# Reshaping a nanobody interface with a J domain-containing protein

The starting design is a 117-residue nanobody (VHH) that sets all three of its CDR loops against a mostly helical surface of a J domain-containing protein from Alteromonadaceae. Every structure and outcome described here is a computational prediction, not an assay result.

Target sequence: MSRAPDITGPLHDILREYPQGLSEHQLITRLKQPQVGILSARLNLADPLCLFQTHFYVFHQLYQLRNQLREQQQGDMTISATSVCLLPFTPGEKALGESDSLAAYYLDWNNFDNTGKEDVNALLNDFWQRMAGQVPDDERRQALAALDLPEDASAQQIRRQYRVLIHRHHPDKGGDTDVTRKLNAAYRKLL

Starting nanobody: QVQLVESGGGLVQAGGSLRLSCAASGIILIIFTVAWYRQDPGKQRALVARITIDGDTNYDDSVKGRFTISRDNAKNTVHLQMNSLKPEDTAVYYCNADYKSYNLDYWGQGTQVTVSS

Modelled complex:
């Protein structure tokens, strides 16, 4: 059952850039970078539930990627907290997989769904909405672009830029009402 | 709220066995390095056994071959099987869960193990 976006392609691309491998922390940091944009920079990884959910999603996808590489006889992977690394495909011994209790754990979404109960239900819903509905991130990007701001603009930068742009297009100087309407719409989405 | 709760301690005669359990709520232990520490009166806590997220184990030399740390991910617990107990094993035993990359470090309240001659 697919619960989340398929990111095996982007994961594969990242791992090819690092033939020596990446730690889990390095990989998560890469996935949060704006140019990758797969994980939200707003995820609070100091929160233990959020950390677990992020970890599980990434490892689920890593084991999916490993299965894909093995099935297509294109490669293999080391998957651990300290090293995630692409390996050459080895027919027979490595292709059979050793005891894979961790793979069984991470490939089973029940292990994600049963992590918390009452205290974390809102966080689970919010996490999956952010992961399934990346439209809000696209809307944020479009709103920032409408204000001529980069994707990592701070709230202070957003307010300052909005003031500059709305003053420049002030209605009492014959400003374009379509431009003002677009600026206001973009600003409201960001705050 | 994060809680680690140890159980399974008690009084046992030398040569006997105990099984300590550390149950967690508010965190999922599989992603943590989990360890058992012991504390003697007037001393700092000392590592007894550790299991990493990848399943690697470490033991203090004094317990190698006698103690075994293991995970039960389905129950979100970690166990310490303590065999061939000696009076020197008498201490308060604490469960610790650690994720250093995000400065997460949790401790239980401890369980007393007493080994009589």
């Amino acid at each position: 059952m697919s619960r989340a976006p398929d990111i095996t392609g982007p994961l594969h691309d990242i791992l090819r850039e690092y033939p020596q491998g990446l730690s889990e922390h390095q990989l998560i940091t890469r996935l949060k970078q704006p140019q990758v944009g797969i994980l939200s920079a707003r995820l609070n990884l100091a929160d233990p539930l959020c950390l677990f959910q992020t970890h599980f999603y990434v490892f689920h996808q890593l084991y999916q990627l490993r299965n894909q590489l093995r099935e297509q006889q294109q490669g293999d992977m080391t998957i651990s907290a300290t090293s995630v690394c692409l390996l050459p495909f080895t027919p027979g011994e490595k292709a059979l997989g050793e005891s894979d209790s961790l793979a069984a754990y991470y490939l089973d979404w029940n292990n994600f769904d049963n992590t918390g109960k009452e205290d974390v239900n809102a966080l689970l819903n919010d996490f999956w909405q952010r992961m399934a509905g990346q439209v809000p991130d696209d809307e944020r990007r479009q709103a920032l672009a409408a204000l001529d701001l980069p994707e990592d603009a701070s709230a202070q930068q957003i307010r300052r830029q909005y003031r500059v742009l709305i003053h420049r297009h002030h209605p009492d100087k014959g400003g374009d009402t379509d431009v003002t309407r677009k600026l206001n719409a973009a600003y409201r989405k960001l705050l | 709220q994060v809680q680690l709760v140890e159980s399974g301690g008690g009084l046992v005669q030398a040569g006997g066995s105990l099984r300590l359990s550390c149950a967690a709520s508010g965190i999922i232990l599989i992603i943590f390095t989990v360890a058992w520490y012991r504390q003697d009166p007037g001393k700092q806590r000392a590592l007894v056994a550790r299991i990493t997220i990848d399943g690697d184990t470490n033991y203090d030399d004094s317990v190698k071959g006698r103690f075994t740390i293991s995970r039960d991910n389905a129950k979100n617990t970690v166990h310490l099987q303590m065999n061939s107990l000696k009076p020197e094993d008498t201490a308060v035993y604490y469960c610790n869960a650690d994720y250093k990359s995000y400065n997460l470090d949790y401790w239980g309240q401890g369980t007393q193990v007493t080994v009589s001659s």

Residues are numbered sequentially along each chain, without an antibody numbering scheme. In CDR1, binder I27 rests on target P48, I28 on F52 and I30 on Y105, while I31 lies against L51, F52 and H55. In CDR2, binder I53 meets target H55, and D54 sits against S80 and hydrogen-bonds to the backbone of A81. In CDR3, binder Y99 hydrogen-bonds to target E24 and touches L51, S101 meets H25, and Y102 covers H25, L45 and L51.

## Round 1: I30A and Y102A

With I30A in CDR1 and Y102A in CDR3, the modelled interface deteriorates, and the starting design stays. Alanine removes most of the surface that binder I30 offers target Y105 and that binder Y102 offers target H25, L45 and L51. The variant cannot be placed reliably. Lost packing is a likely cause, though the two replacements cannot be judged separately.

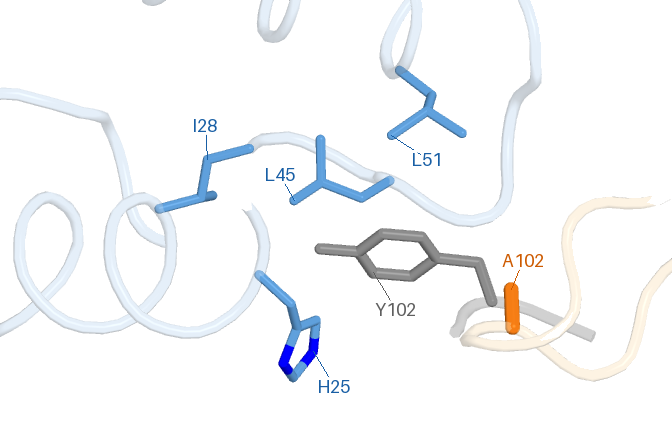
Y102A is laid onto the earlier pose, with the old side chain gray, the new one orange and target H25, I28, L45 and L51 blue. In every panel, a dashed line is a polar contact in that particular model; the description keeps to bonds found in a majority of the models.

## Round 2: D54P

The CDR2 replacement D54P makes the modelled interface deteriorate and is dropped. Proline has no carboxylate to accept the hydrogen bond from the backbone of target A81, and it restricts the binder loop beside target S80. Either effect could matter, but the variant's position is uncertain.

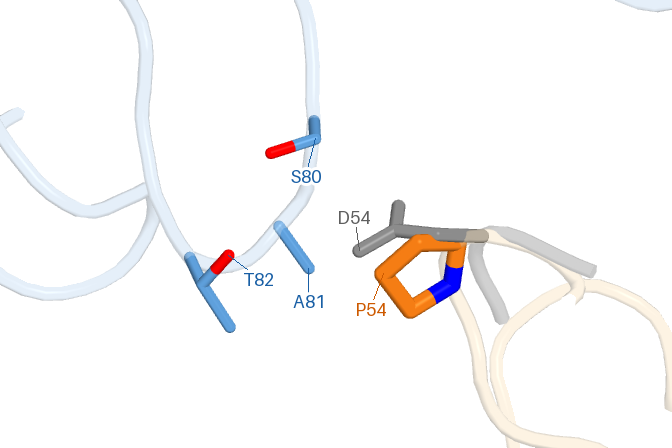
D54P is overlaid on the earlier pose beside target S80, A81 and T82.

## Round 3: I30R and S101A

When I30R in CDR1 is paired with S101A in CDR3, the modelled interface improves, and both are carried forward. Binder R30 lies against target Y105 as isoleucine did, and A101 keeps serine's contact with target H25. Arginine can lay its flat, charged end against an aromatic ring, while alanine sheds a hydroxyl that may be costly to bury. The unchanged partners do not explain the gain, however, and neither replacement can be credited alone.

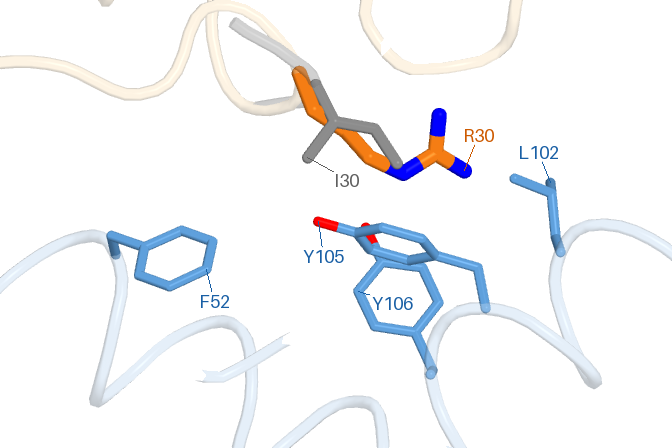
I30R is shown with target F52, L102, Y105 and Y106.

## Round 4: I31L and Y106M

I31L in CDR1 comes with Y106M in CDR3, and the modelled interface deteriorates sharply. Neither is kept. In the best design so far, binder I31 fits against the helical target residues L51, F52 and H55, whereas binder Y106 only grazes target P48. Leucine's different branching is therefore the more obvious suspect, but the paired change and an unresolved pose leave that open.

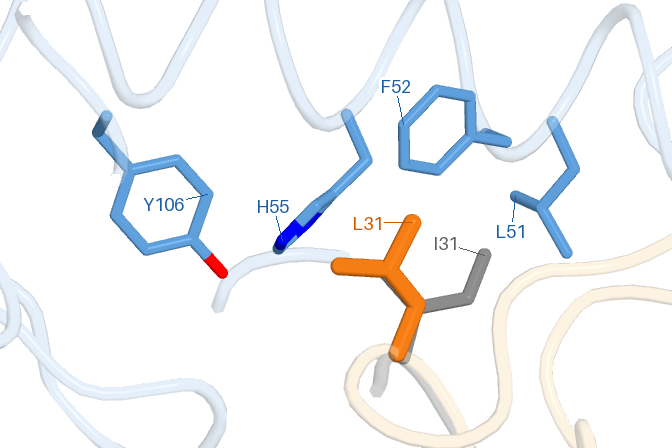
I31L is superimposed on the earlier pose among target L51, F52, H55 and Y106.

## Round 5: I53L

The modelled interface improves with I53L in CDR2, giving a new best design so far. Just before this replacement, binder I53 rests against target A81. Leucine only brushes target A81, L102 and Y106, and neighbouring binder D54 loses its hydrogen bond to the A81 backbone. These lighter contacts do not account for the improvement.

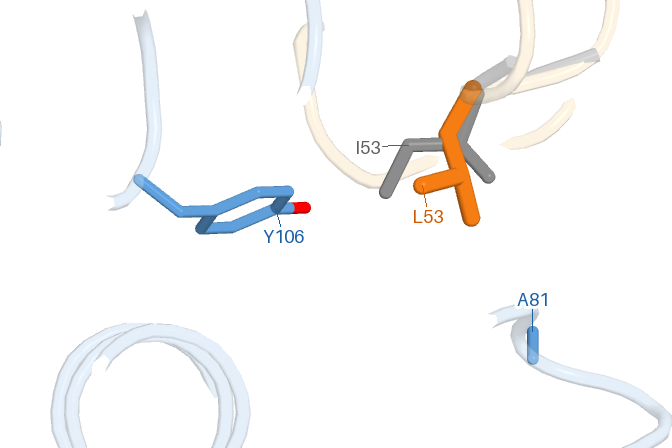
I53L appears near target A81 and Y106, with the old binder laid onto the new pose.

## Round 6: Y99W

Y99W in CDR3 causes a large deterioration of the modelled interface, so tyrosine stays. Binder Y99 hydrogen-bonds to target E24 and leans on target L51. Tryptophan can also donate a hydrogen bond, but from a different point on a bulkier ring. It may be unable to serve both partners, although no dependable pose is available to show this.

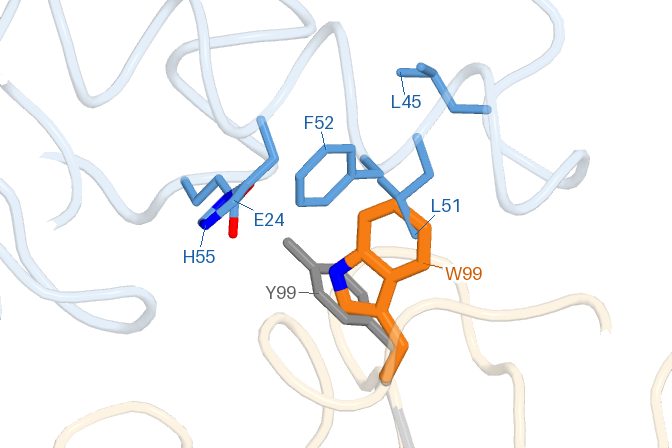
Y99W is laid onto the earlier pose with target E24, L45, L51, F52 and H55.

## Round 7: I31Y

After I31Y in CDR1, the modelled interface deteriorates greatly, and the replacement is discarded. In the best design so far, binder I31 contacts target F52 and H55. Tyrosine brings a longer, rigid side chain with a polar tip to this helical surface. Its contacts are uncertain, but a poor match in shape is plausible.

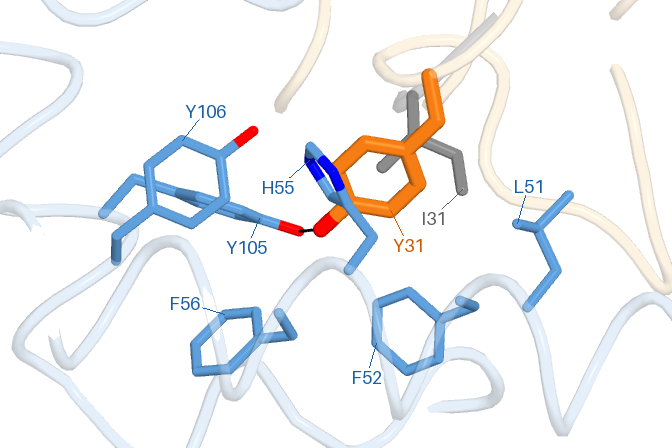
I31Y is shown among target L51, F52, H55, F56, Y105 and Y106.

## Round 8: D54T

The modelled interface deteriorates steeply with D54T in CDR2, and aspartate is retained. Binder D54 now touches target S80 without the hydrogen bond to A81, so loss of that bond cannot be the explanation. Threonine is neutral and branches close to the backbone, which might disturb local electrostatics or loop shape. Where the variant sits remains unclear.

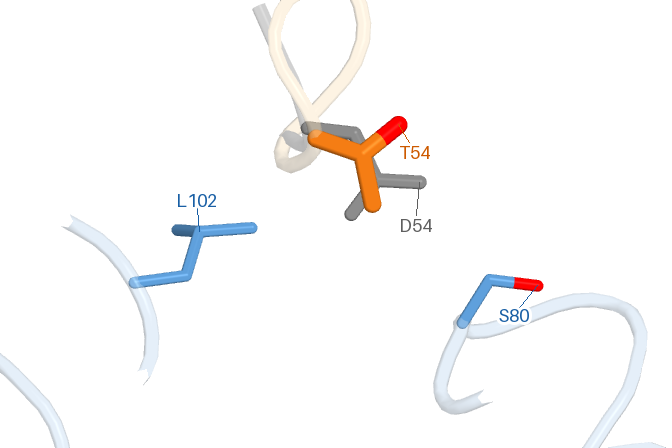
D54T is shown beside target S80 and L102.

## Round 9: Y99F

With Y99F in CDR3, the modelled interface deteriorates severely, and the change is set aside. Phenylalanine keeps the ring that meets target L51 but lacks the hydroxyl that bonds to target E24. Although the variant has no reliable placement, so small a chemical difference suggests that the polar link to E24 matters.

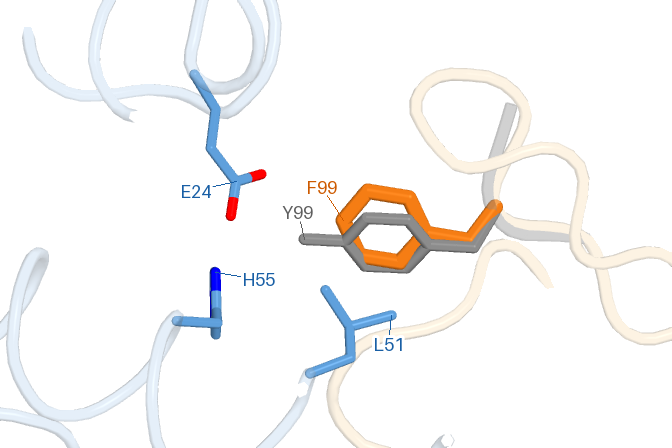
Y99F is overlaid on the earlier pose near target E24, L51 and H55.

## Round 10: I31W

I31W in CDR1 makes the modelled interface deteriorate sharply and is not kept. The largest aromatic side chain takes the place of a compact one against target F52 and H55, and the binder no longer finds a well-defined position. Together with I31Y, this suggests that there is little room here for a ring.

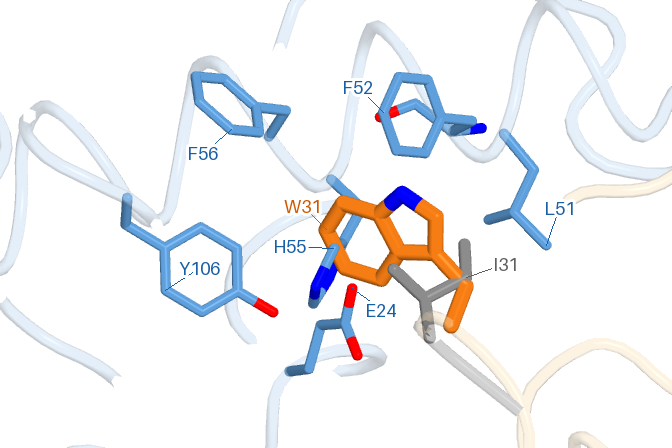
I31W is laid onto the earlier pose amid target residues including L51, F52, H55 and F56.

## Round 11: R30T and Y102K

Combining R30T in CDR1 with Y102K in CDR3 brings a large deterioration of the modelled interface, and both are dropped. Threonine has less reach toward target Y105 than arginine. Lysine puts a flexible, charged chain where a ring covered target H25, L45 and L51, a largely nonpolar patch. Either could be responsible, and the new contacts cannot be established.

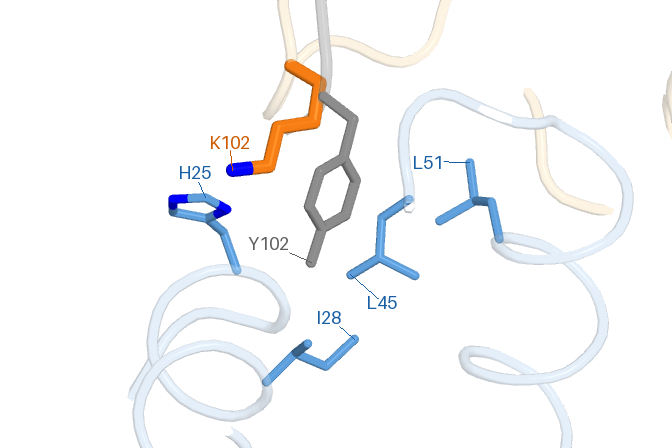
Y102K is superimposed on the earlier pose with target H25, I28, L45 and L51.

## Round 12: R30M

The modelled interface deteriorates greatly under R30M in CDR1, so arginine remains. Methionine is also long and flexible and could in principle lie against target Y105, yet the variant's pose is unresolved. Arginine's charged, polar end probably contributes in this design, although isoleucine makes the same contact in the starting one.

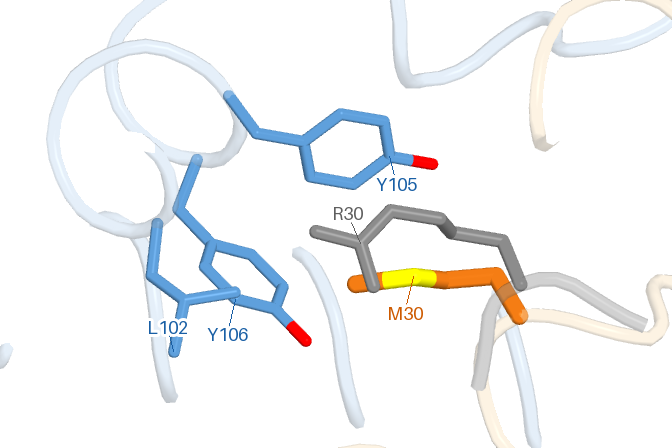
R30M is shown with target L102, Y105 and Y106.

## Round 13: I27Y and Y102F

I27Y in CDR1 and Y102F in CDR3 enter together, and the modelled interface deteriorates severely. Neither carries forward. The first adds bulk where binder I27 meets target P48, and the second removes the hydroxyl from the ring lying on target H25, L45 and L51. Without separate variants or a trustworthy pose, this does not show that the hydroxyl is needed.

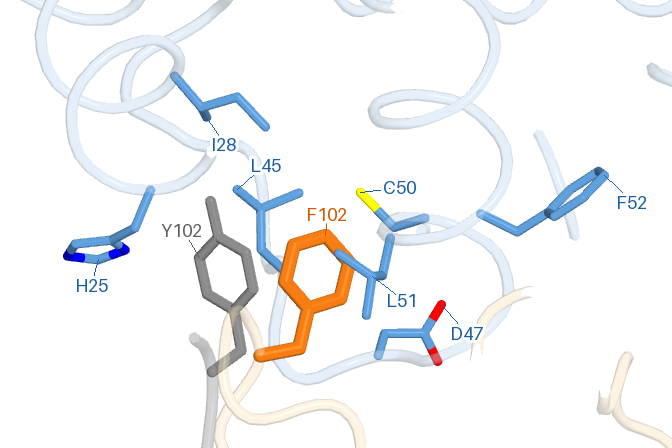
Y102F is overlaid on the earlier pose among target residues including H25, L45, L51 and F52.

## Round 14: I28T and L104D

With I28T in CDR1 and L104D in CDR3, the modelled interface deteriorates steeply, and the pair is discarded. In the best design so far, binder I28 touches target F52 and N114, and binder L104 touches target A46. Both replacements make hydrophobic side chains more polar, and aspartate would bring a charge next to a methyl group. Weaker nonpolar packing at either site is a reasonable inference, though the variant's placement is uncertain.

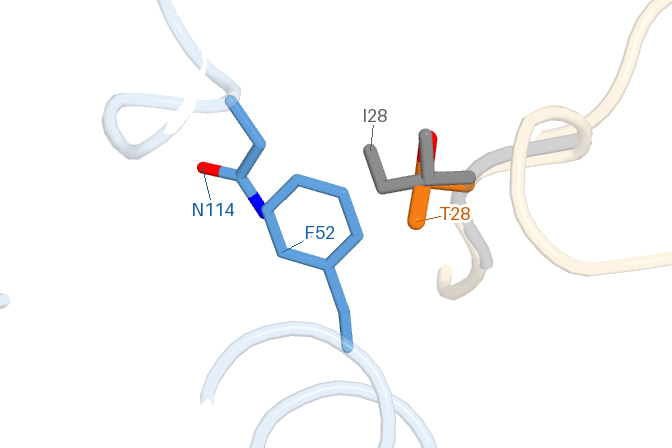
Binder I28T is laid onto the earlier pose beside target F52 and N114.

## Round 15: I28Q and Y102P

Pairing I28Q in CDR1 with Y102P in CDR3 makes the modelled interface deteriorate sharply, leaving the best design so far unchanged. Glutamine would present a polar amide to target F52. Proline removes the ring that covers target H25, L45 and L51, and may also bend the loop. No clear pose emerges, and the two effects cannot be separated.

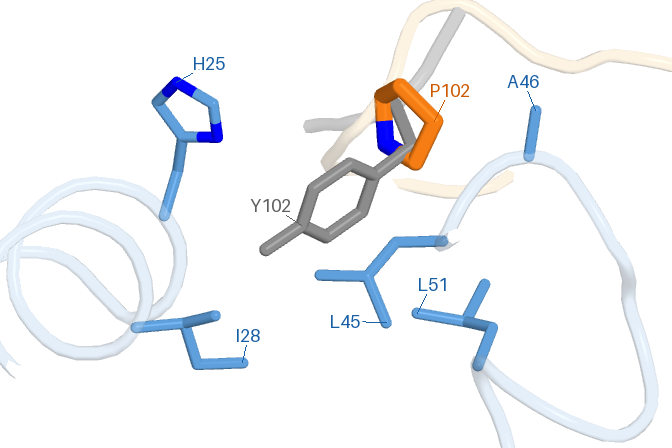
Y102P is superimposed on the earlier pose with target H25, I28, L45, A46 and L51.

## Round 16: D54V

D54V in CDR2 leads to a large deterioration of the modelled interface and is dropped. Valine puts a branched, nonpolar group where aspartate meets target S80, on a strand, and the binder's position becomes uncertain. Proline, threonine and valine all remove the carboxylate and restrict the backbone, so either property could explain the preference for aspartate.

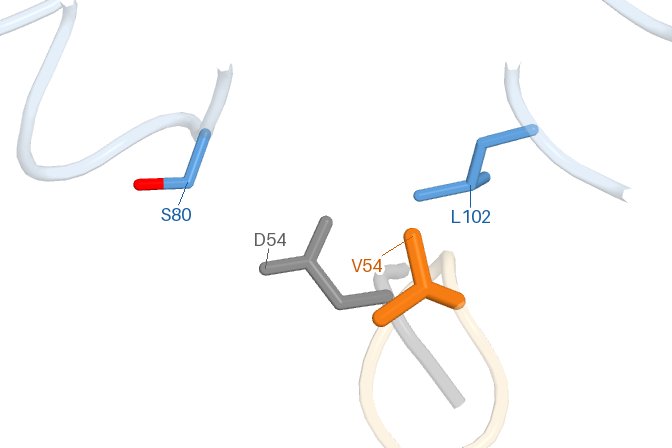
D54V is overlaid on the earlier pose near target S80 and L102.

## Round 17: Y99R

With Y99R in CDR3, the modelled interface improves greatly, and the replacement is kept. Tyrosine's hydrogen bond to target E24 becomes a salt bridge, while arginine preserves the contact with target L51. Binder D54 also regains its hydrogen bond to the backbone of target A81. The position appears to reward a donor that can reach E24: phenylalanine has none, tryptophan's may be misplaced, tyrosine's is neutral, and arginine adds a complementary charge.

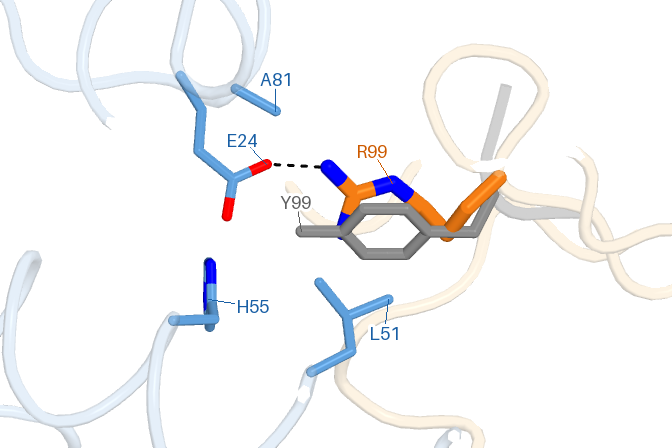
Y99R is shown with target E24, L51, H55 and A81.

## The final design: I30R, I53L, Y99R and S101A

The best design overall combines the replacements from rounds 3, 5 and 17. Its modelled interface is greatly improved over the start and is predicted with confidence.

Final nanobody: QVQLVESGGGLVQAGGSLRLSCAASGIILRIFTVAWYRQDPGKQRALVARITLDGDTNYDDSVKGRFTISRDNAKNTVHLQMNSLKPEDTAVYYCNADRKAYNLDYWGQGTQVTVSS

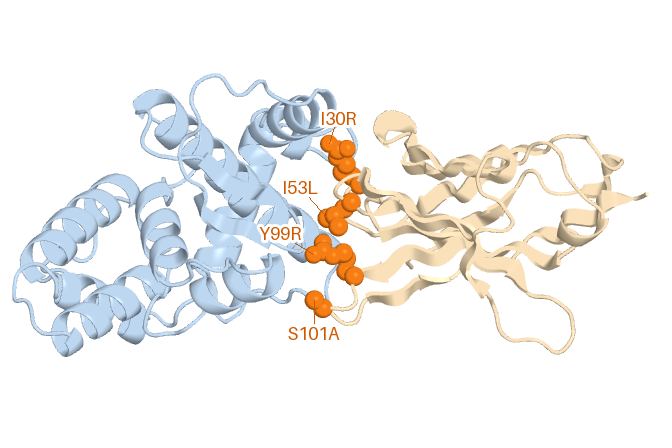
The whole final complex shows the target in pale blue, the binder in pale orange and the side chains changed from the start as orange spheres.

## What this target wants from a binder

In CDR3, the predictions favor a long, positively charged side chain at binder position 99, pairing with target E24 while lying against L51. Around it, they favor keeping binder Y102 over target H25, L45 and L51, a small A101 at H25 and a nonpolar L104 at A46, although these positions change only in paired replacements.

In CDR1, the favored arrangement has a compact isoleucine at binder position 31 against target L51, F52 and H55, and arginine at 30 against target Y105. Binder I27 and I28 extend the nonpolar contact to target P48 and F52, again on paired evidence. In CDR2, the predictions prefer leucine at 53 beside target A81, and aspartate at 54 against S80 and the A81 backbone.

The predictions disfavor large aromatic rings at binder position 31, phenylalanine or tryptophan at 99, methionine at 30, and proline, threonine or valine at 54. Extra bulk or hydrophobicity is no general remedy on this surface, where the computed preference is for closely fitting nonpolar side chains flanked by well-placed charged ones.